A leucine on a helix of UPF0102 protein Mmol_2022, from Pseudomonadota, lies at the center of this binding site, where a strand and a helix of a 92-residue minibinder converge on the target. All structures and binding outcomes described here come from computational prediction, and none has been measured.

Target sequence: MTTQSQAKNITEGQLAEQIAATFLQNNGLTVIEKNFRSAYGEIDLIMRDGKTLVFVEVRLRSNTKFGGAGMSINASKQQKLTRTAERYLQINGDSACRFDAILMHALDITTVEWIKDAF

Starting binder: QSLNGEFSVSEEGYEFAKSLIDKIAKDNGVDYSNYNDVILLIKKVKKALRKKESFFSKEDFKDLRLFITYLIAERFDKEYEKKRRRLKKKNQ

Predicted structure:
């Protein structure tokens, strides 16, 4: 008799973030931090694009339609992301920054759409 | 558009996925720091896995396909970071 092996568990969020990081790194960005949390909310991925700090929201879209026209981050979420980013900058130092979004369908890296300056 | 679901593989499934990835990567000379190589590897491994579909439950097969993407993407990120560090040293 042998010891029963443990399952390997990964969340869909972790996979989506990994896919997003892989895609963005191929486009020249560097990973700074994942899943930064504050009292105001969370930021999925923090990347560096040269001198610019990029706060990235990762989303799984419900259809296969490609294009930025279907992307929307509501005002409440935008406020939470902005407050959380401000907290990050307080802790880590001020920097030029922007907010991007990564959309994908079915956790498939070939369907990734990158929206720069999403808000 | 929730990202809260989980997927998992048994240790046996994990070891099978690793072995399949390693064999196909070796057979095709995959450079894990090369994005196009990685995308093609994911496609080839998933295609090879489909031939073994009957050996898994439907749930395990679905999870294993996602886990393959995770493992290969993780290797790319590791090799990318290693390449970035080498370039930084070269510039010193």
């Amino acid at each position: 008799m042998t010891t029963q092996s443990q399952a390997k568990n990964i969340t869909e969020g972790q996979l989506a973030e990994q896919i997003a990081a892989t895609f963005l790194q191929n486009n020249g960005l560097t990973v700074i931090e994942k899943n930064f949390r504050s009292a105001y909310g969370e930021i999925d991925l923090i990347m560096r694009d040269g001198k610019t700090l990029v706060f990235v929201e990762v989303r799984l879209r419900s259809n296969t339609k490609f294009g930025g026209a279907g992307m929307s981050i509501n005002a409440s979420k935008q406020q939470k992301l902005t407050r959380t980013a401000e907290r990050y900058l307080q802790i880590n130092g001020d920097s030029a920054c922007r907010f991007d979004a990564i959309l994908m369908h079915a956790l498939d890296i070939t369907t990734v759409e990158w929206i720069k300056d999403a808000f | 558009q929730s990202l809260n679901g989980e997927f998992s593989v048994s240790e046996e499934g994990y070891e099978f996925a690793k072995s399949l990835i390693d064999k196909i990567a070796k057979d095709n000379g995959v450079d894990y720091s090369n994005y196009n190589d990685v995308i093609l590897l994911i496609k080839k491994v998933k295609k090879a896995l489909r031939k073994k579909e009957s050996f898994f439950s439907k749930e395990d097969f679905k999870d294993l396909r996602l886990f393959i993407t995770y493992l290969i993407a993780e290797r790319f990120d590791k090799e990318y970071e290693k390449k970035r560090r080498r370039l930084k040293k070269k510039n010193q």

In the starting model, that residue, target Leu15, is surrounded by binder Phe7, Leu66, Thr69 and Tyr70. The binder's strand pairs with the target's backbone at Lys8 and Ile10, and the loop before it sets Leu3 against target Gly13, Ala16, Val58 and Leu60. The binder's third helix follows the target helix from Leu15 to Gln25. This design is the current lead as the trials begin.

The first trial changes Ala73 to Leu in the binder's third helix. What follows is a predicted gain in binding. Alanine only grazes target Gln18 and Thr22, whereas leucine rests against both and against Ile19, with a backbone hydrogen bond to Gln18. Binder Thr69 and Tyr70 give up some packing, but the larger nonpolar side chain probably fills the space between the helices better. This variant becomes the current lead.

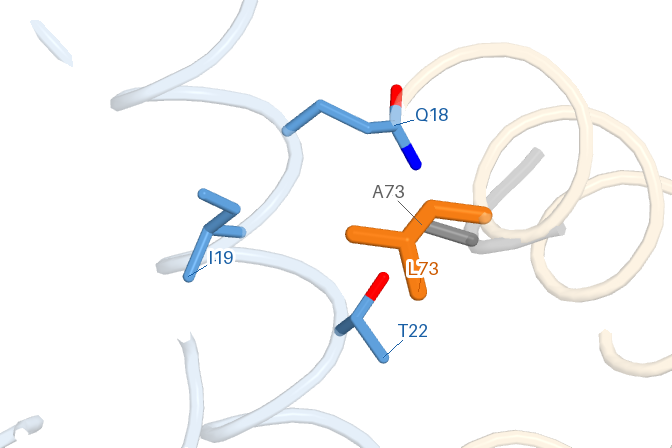
Ala73 to Leu, with the old side chain in gray, the new one in orange, and target Gln18, Ile19 and Thr22 in blue. Only one of the repeated predictions is pictured each time, with dashes for its possible hydrogen bonds; the discussion ignores those that don't recur across predictions.

When Phe67 to Asp is introduced into the same helix, modelled binding is greatly weakened. The ring lies against target Lys8, while aspartate hardly reaches Lys8, Asn9 or Ile10. The binder shifts, and its Gly5 loses a backbone hydrogen bond with target Glu12. A carboxylate may be poorly accommodated beside the paired strands, even with a lysine nearby. Phe67 stays.

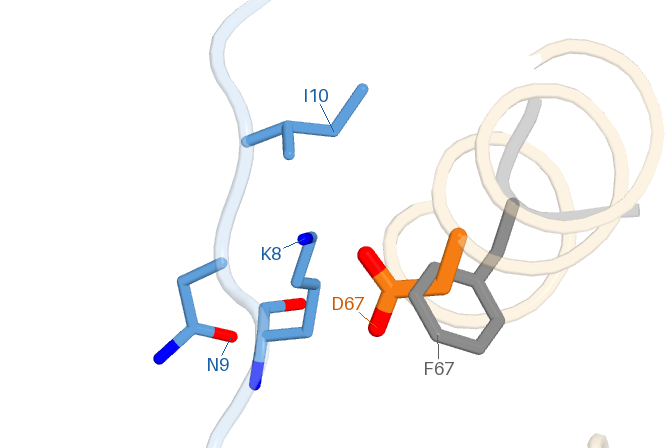
Phe67 to Asp beside target Lys8, Asn9 and Ile10.

Glu6 to Asp in the strand, with Leu73 to Glu and Tyr80 to Asp in the third helix, is expected to lower affinity sharply. The original residues touch target Thr11, the Gln18, Ile19 and Thr22 patch, and Gln25, respectively. The variant cannot be placed reliably, so its contacts are unknown. Burying a charge at position 73 is a plausible cause, but the trial does not isolate it. All three are discarded.

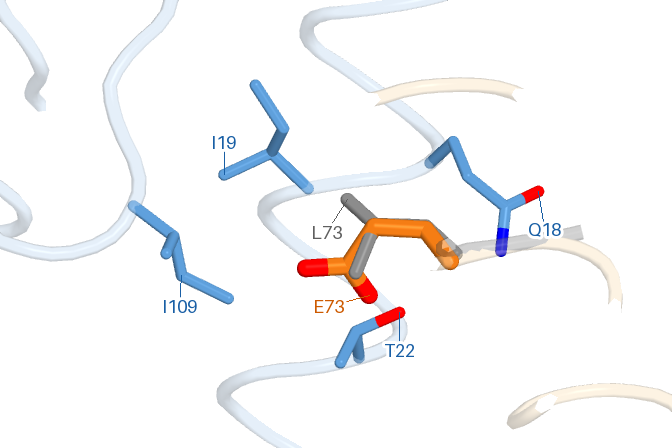
Leu73 to Glu, with the variant overlaid on the earlier pose, near target Gln18, Ile19, Thr22 and Ile109.

The next trial tries Tyr80 to Glu alone; binding holds steady in the model. Tyrosine leans on target Gln25 and hydrogen-bonds to its backbone, while glutamate only brushes it. That contact seems dispensable, and an acid tolerable here. With no gain, the current lead keeps Tyr80.

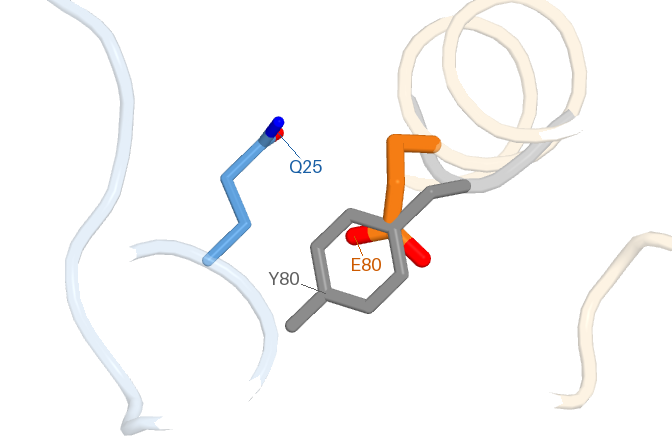
Tyr80 to Glu next to target Gln25.

The binder is then changed by Phe67 to Trp, with no net effect on predicted binding. The larger ring extends the packing from target Lys8 to Asn9 and Ile10 and adds a hydrogen bond to the Lys8 backbone. The contacts do not explain why this brings no benefit, and tryptophan is not adopted.

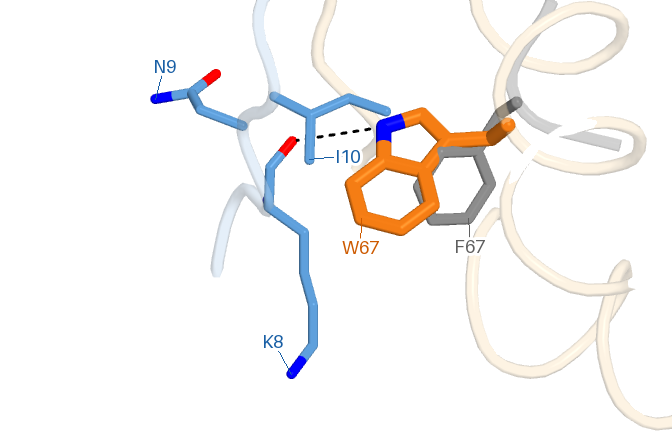
Phe67 to Trp with target Lys8, Asn9 and Ile10.

When Glu6 to Gln is introduced into the strand, computed binding is essentially unchanged. Either side chain rests on target Thr11. Because the two are alike in shape, the result suggests that the charge matters little here. Glu6 remains.

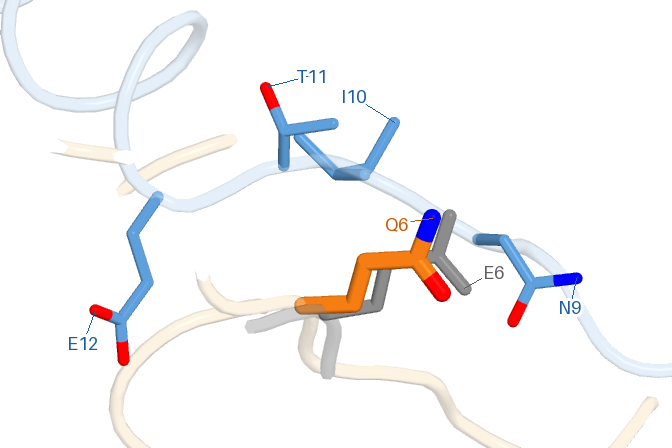
Glu6 to Gln across from target Asn9, Ile10, Thr11 and Glu12.

Leu3 to Phe in the opening loop, Phe7 to Ile in the strand and Thr69 to Gln in the third helix are together expected to raise affinity. In the current lead, Leu3 touches target Gly13 and Leu60; phenylalanine also reaches Glu12, Ala16, Val58, Arg59, Met104 and Leu107. Ile7 keeps the backbone pairing with target Ile10 and the packing against Ile10, Glu12 and Leu15, though not Thr11.

Where Thr69 only skims target Leu15, Gln69 lies against Ile19 and hydrogen-bonds to the backbone of Leu107 and Ile109. Binder Lys46 also gains a salt bridge with target Asp108. A ring filling a largely nonpolar hollow and an amide long enough to reach the target's backbone could both help, but no single substitution can be credited. All three enter the current lead.

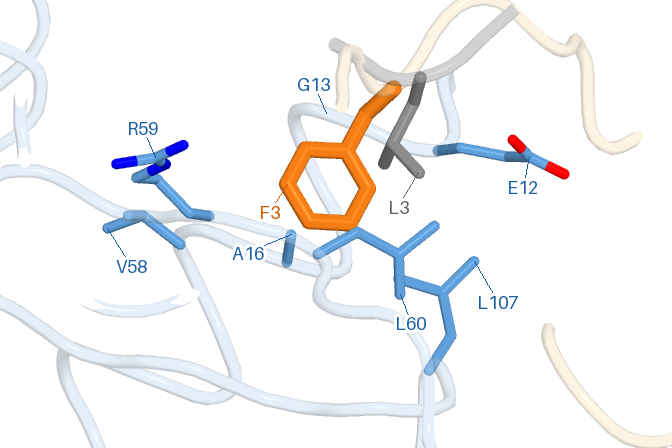
Leu3 to Phe among target Glu12, Gly13, Ala16, Val58, Arg59, Leu60 and Leu107.

Phe67 to Trp is tried again in this new setting; predicted binding holds steady. Phenylalanine now touches target Lys8 and Ile10, and tryptophan adds Asn9. The smaller ring apparently does all that an aromatic can do here, and it is retained.

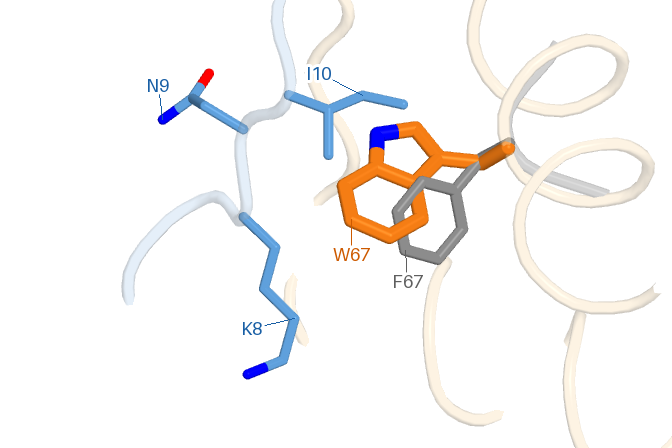
Phe67 to Trp alongside target Lys8, Asn9 and Ile10.

The binder next takes Ser10 to Tyr in the loop after the strand, Glu11 to Met in the first helix and Leu66 to Gly in the third. What follows is a large predicted impairment. Tyr10 settles against target Ser5 and Met11 packs and pairs backbones with Gln6, where the old residues make only glancing contact. Gly66, however, loses the leucine's packing against target Leu15 and Leu107. Glycine probably leaves a cavity and may loosen the helix, outweighing additions at the edge. The set is dropped.

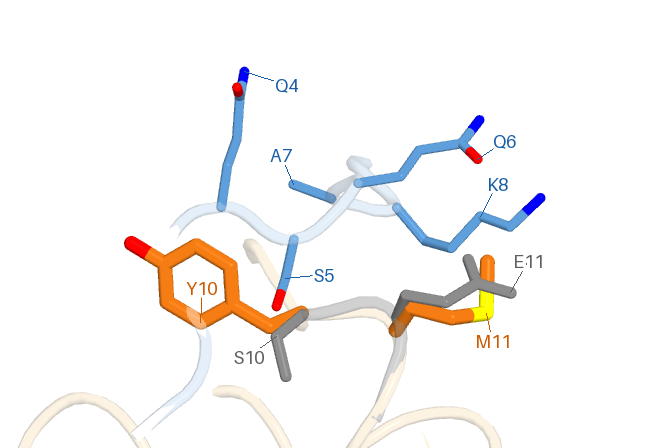
Glu11 to Met and Ser10 to Tyr near target Gln4, Ser5, Gln6, Ala7 and Lys8.

When Glu6 to Ala is introduced, modelled binding is left about the same. Glutamate is by now only loosely in touch with the target strand around Ile10 and Thr11, as is alanine. Trimming it seems to remove nothing important, and the current lead stands.

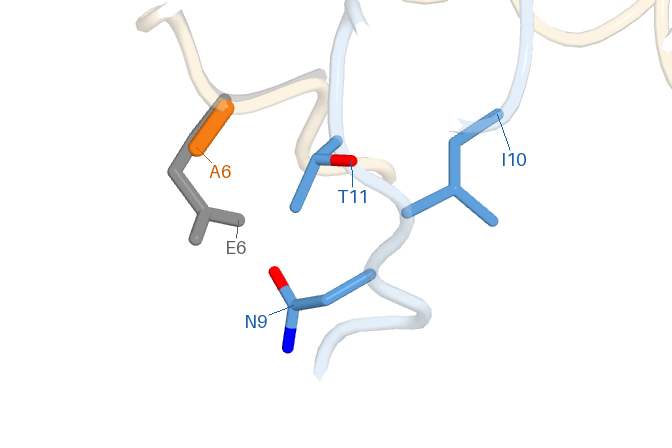
Glu6 to Ala opposite target Asn9, Ile10 and Thr11.

Arg84 to His, far along the third helix, is expected to leave affinity intact. Arginine lies against target Thr30, while histidine finds no lasting partner. This outlying contact probably contributes little. Arg84 is kept.

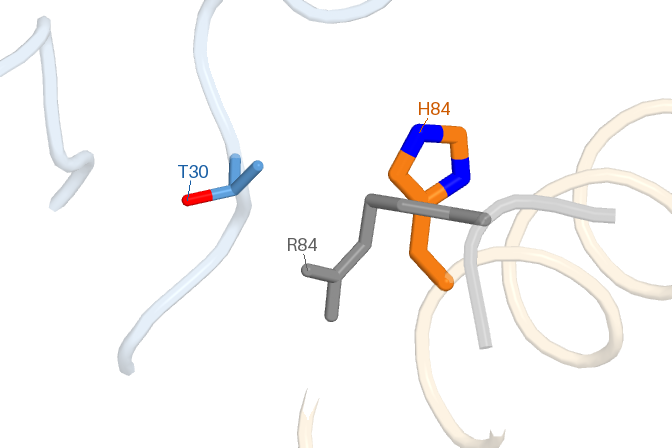
Arg84 to His near target Thr30.

The following trial tries Lys43 to Tyr in the second helix with Leu66 to Ile and Arg84 to Leu in the third; binding drops steeply in the model. Position 43 loses a faint touch on target Thr110, and position 84 leaves Thr30. Ile66 scarcely reaches target Leu15 and Leu107, and binder Gln69 and Leu73 lose packing too.

Since the Thr30 contact has just proved expendable in the model, suspicion falls on position 66, though it is not isolated. Isoleucine branches closer to the backbone than leucine, so it may fail to fill the same space despite being similarly nonpolar. None of the three is kept.

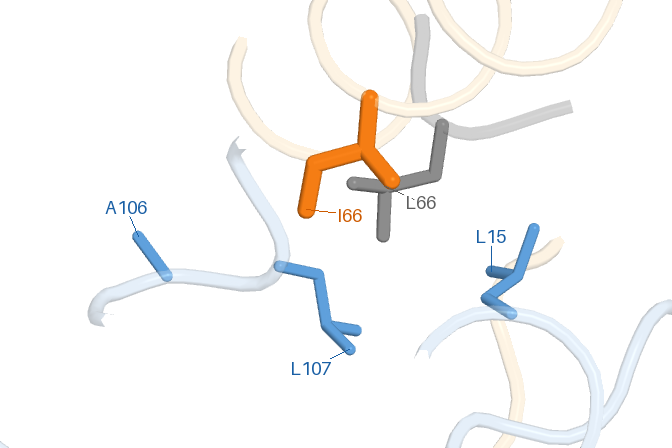
Leu66 to Ile with target Leu15, Ala106 and Leu107.

The binder is changed by Gln1 to Leu at its tip, with Ile7 to Arg and Val9 to Phe in the strand. Predicted binding suffers severely. Leu1 loses a slight contact with target Leu60, and Phe9 adds packing against target Lys8 and Ile10. Both strand positions keep their backbone hydrogen bonds, but Arg7 gives up the packing against target Ile10, Glu12 and Leu15, and binder Phe3 withdraws from part of its hollow. Backbone pairing alone seems insufficient, and a charge at position 7 may unsettle the neighboring loop. The variant is set aside.

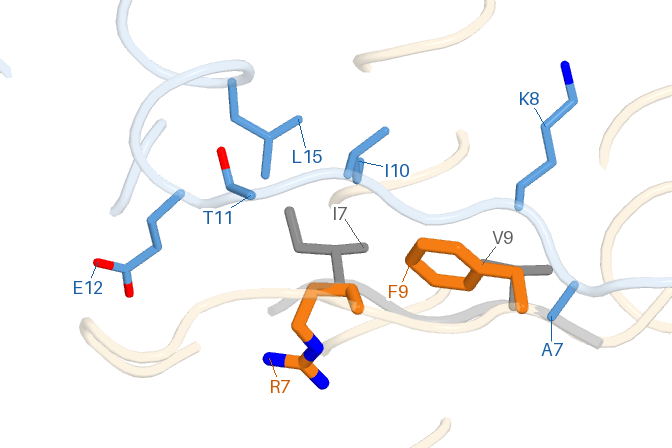
Ile7 to Arg and Val9 to Phe along target Ala7, Lys8, Ile10, Thr11, Glu12 and Leu15.

When Tyr32 to Phe in a loop is introduced with Phe67 to Leu and Glu74 to Lys in the third helix, computed binding is essentially unchanged. Neither residue at 32 engages the target, Leu67 loses the ring's contacts with target Lys8 and Ile10, and Lys74 rests on Gln18, which glutamate only grazes. Unless these effects offset each other, the ring is dispensable, which suggests that the earlier trouble with Asp67 stems from its polarity. The current lead is unaltered.

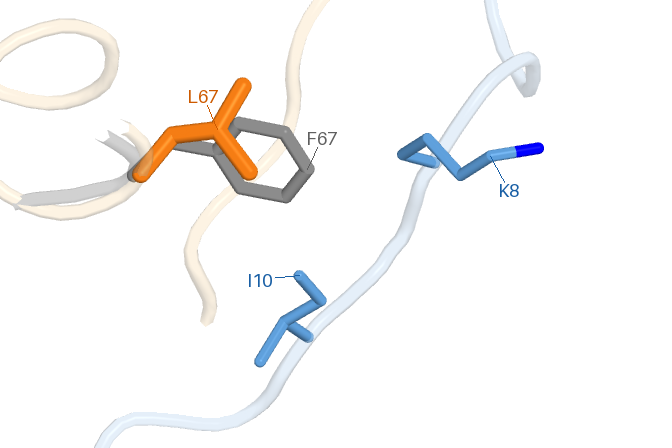
Phe67 to Leu beside target Lys8 and Ile10.

Ile7 to Phe in the strand, with Phe67 to Leu and Tyr70 to Leu in the third helix, is expected to lower affinity greatly. Phe7 holds on to target Ile10 but not Glu12 or Leu15, Leu67 merely brushes Ile10, and Leu70 keeps Ile10 and Leu15 but loses Gln18. Binder Gly5, Ser8 and Asp77 also lose hydrogen bonds. Phe7 and Leu67 are each tolerated in other designs, so the cause may be the loss of Tyr70, or of both neighboring rings at once. These substitutions are not carried forward.

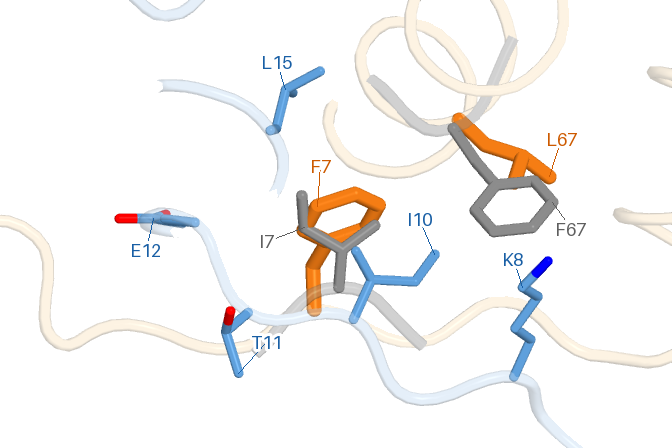
Ile7 to Phe and Phe67 to Leu with target Lys8, Ile10, Thr11, Glu12 and Leu15.

Another trial tries Glu6 to Phe; modelled binding holds steady. The ring sits against target Thr11, which glutamate hardly touches. With glutamine, alanine and phenylalanine all making little difference, this strand position appears permissive. Glu6 stays.

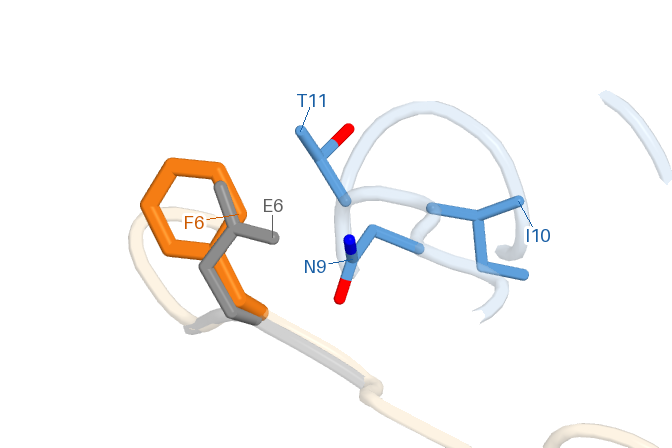
Glu6 to Phe facing target Asn9, Ile10 and Thr11.

The binder's first helix is changed by Glu11 to Tyr, and no net effect on binding is predicted. Glutamate skims target Ser5, whereas tyrosine packs and pairs backbones with Gln6, as Met11 does. Contacts with this loop near the target's end may be worth little because it is flexible. Tyrosine is not adopted.

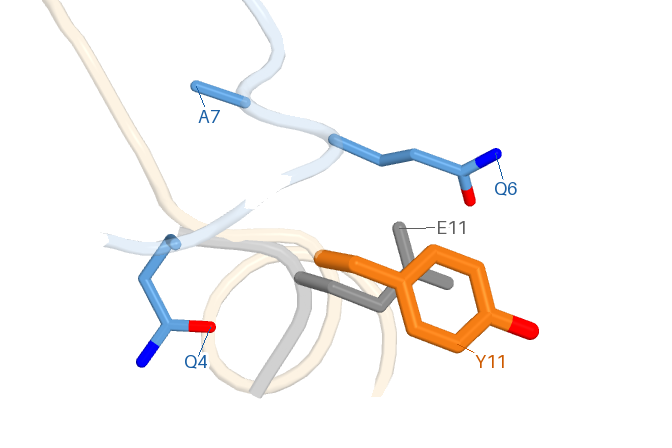
Glu11 to Tyr near target Gln4, Gln6 and Ala7.

When Asp77 to Ser is introduced into the third helix, predicted binding is improved. Both residues hydrogen-bond to target Gln18, Thr22 and Gln25, so the contacts alone do not explain the gain. One possibility is that a small neutral hydroxyl serves these uncharged partners without the cost of stripping water from a carboxylate. Ser77 joins the current lead.

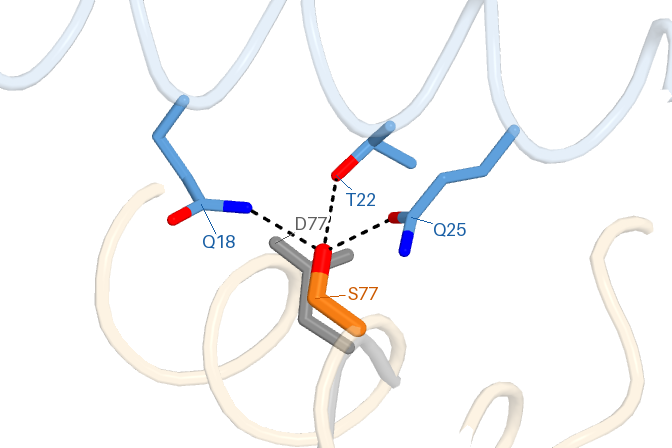
Asp77 to Ser with target Gln18, Thr22 and Gln25.

The best design overall carries Leu3 to Phe, Phe7 to Ile, Thr69 to Gln, Ala73 to Leu and Asp77 to Ser. It is predicted to bind far better than the starting design, with a confidently modelled interface.

Final binder: QSFNGEISVSEEGYEFAKSLIDKIAKDNGVDYSNYNDVILLIKKVKKALRKKESFFSKEDFKDLRLFIQYLILERFSKEYEKKRRRLKKKNQ

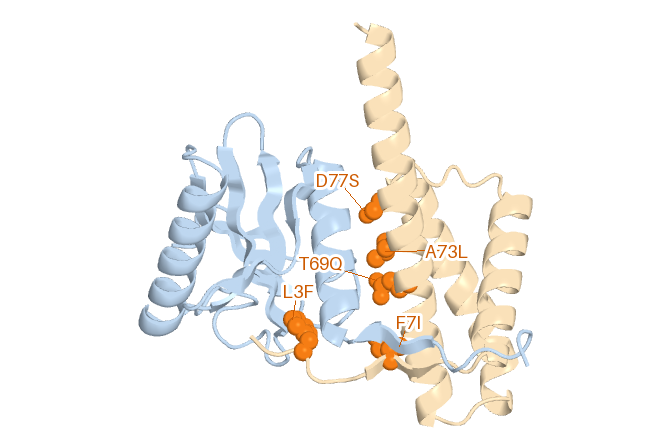
The whole final complex, with the target in pale blue, the binder in pale orange and the side chains that differ from the start as orange spheres.

For this target, the predictions favor a binder that pairs a strand with target Lys8 and Ile10 and encloses Leu15 in well-fitted hydrophobic side chains, here binder Ile7, Leu66 and Tyr70. Along the target helix, they favor leucine at binder position 73, against Ile19 and Thr22, and a small neutral hydrogen-bonding residue at 77. An aromatic at 3, in the hollow by target Val58 and Leu60, and a glutamine at 69, reaching the backbone of target Leu107 and Ile109, are favored as a group with Ile7.

Binder positions 6, 11, 80 and 84 accept the single substitutions tried without predicted gain, and 67 accepts other large nonpolar residues but not aspartate. Combined trials also suggest avoiding a charge at 7 or 73, glycine or isoleucine at 66, and the removal of both rings at 67 and 70. Overall, the models favor a close fit around the target helix over extra contacts at the rim.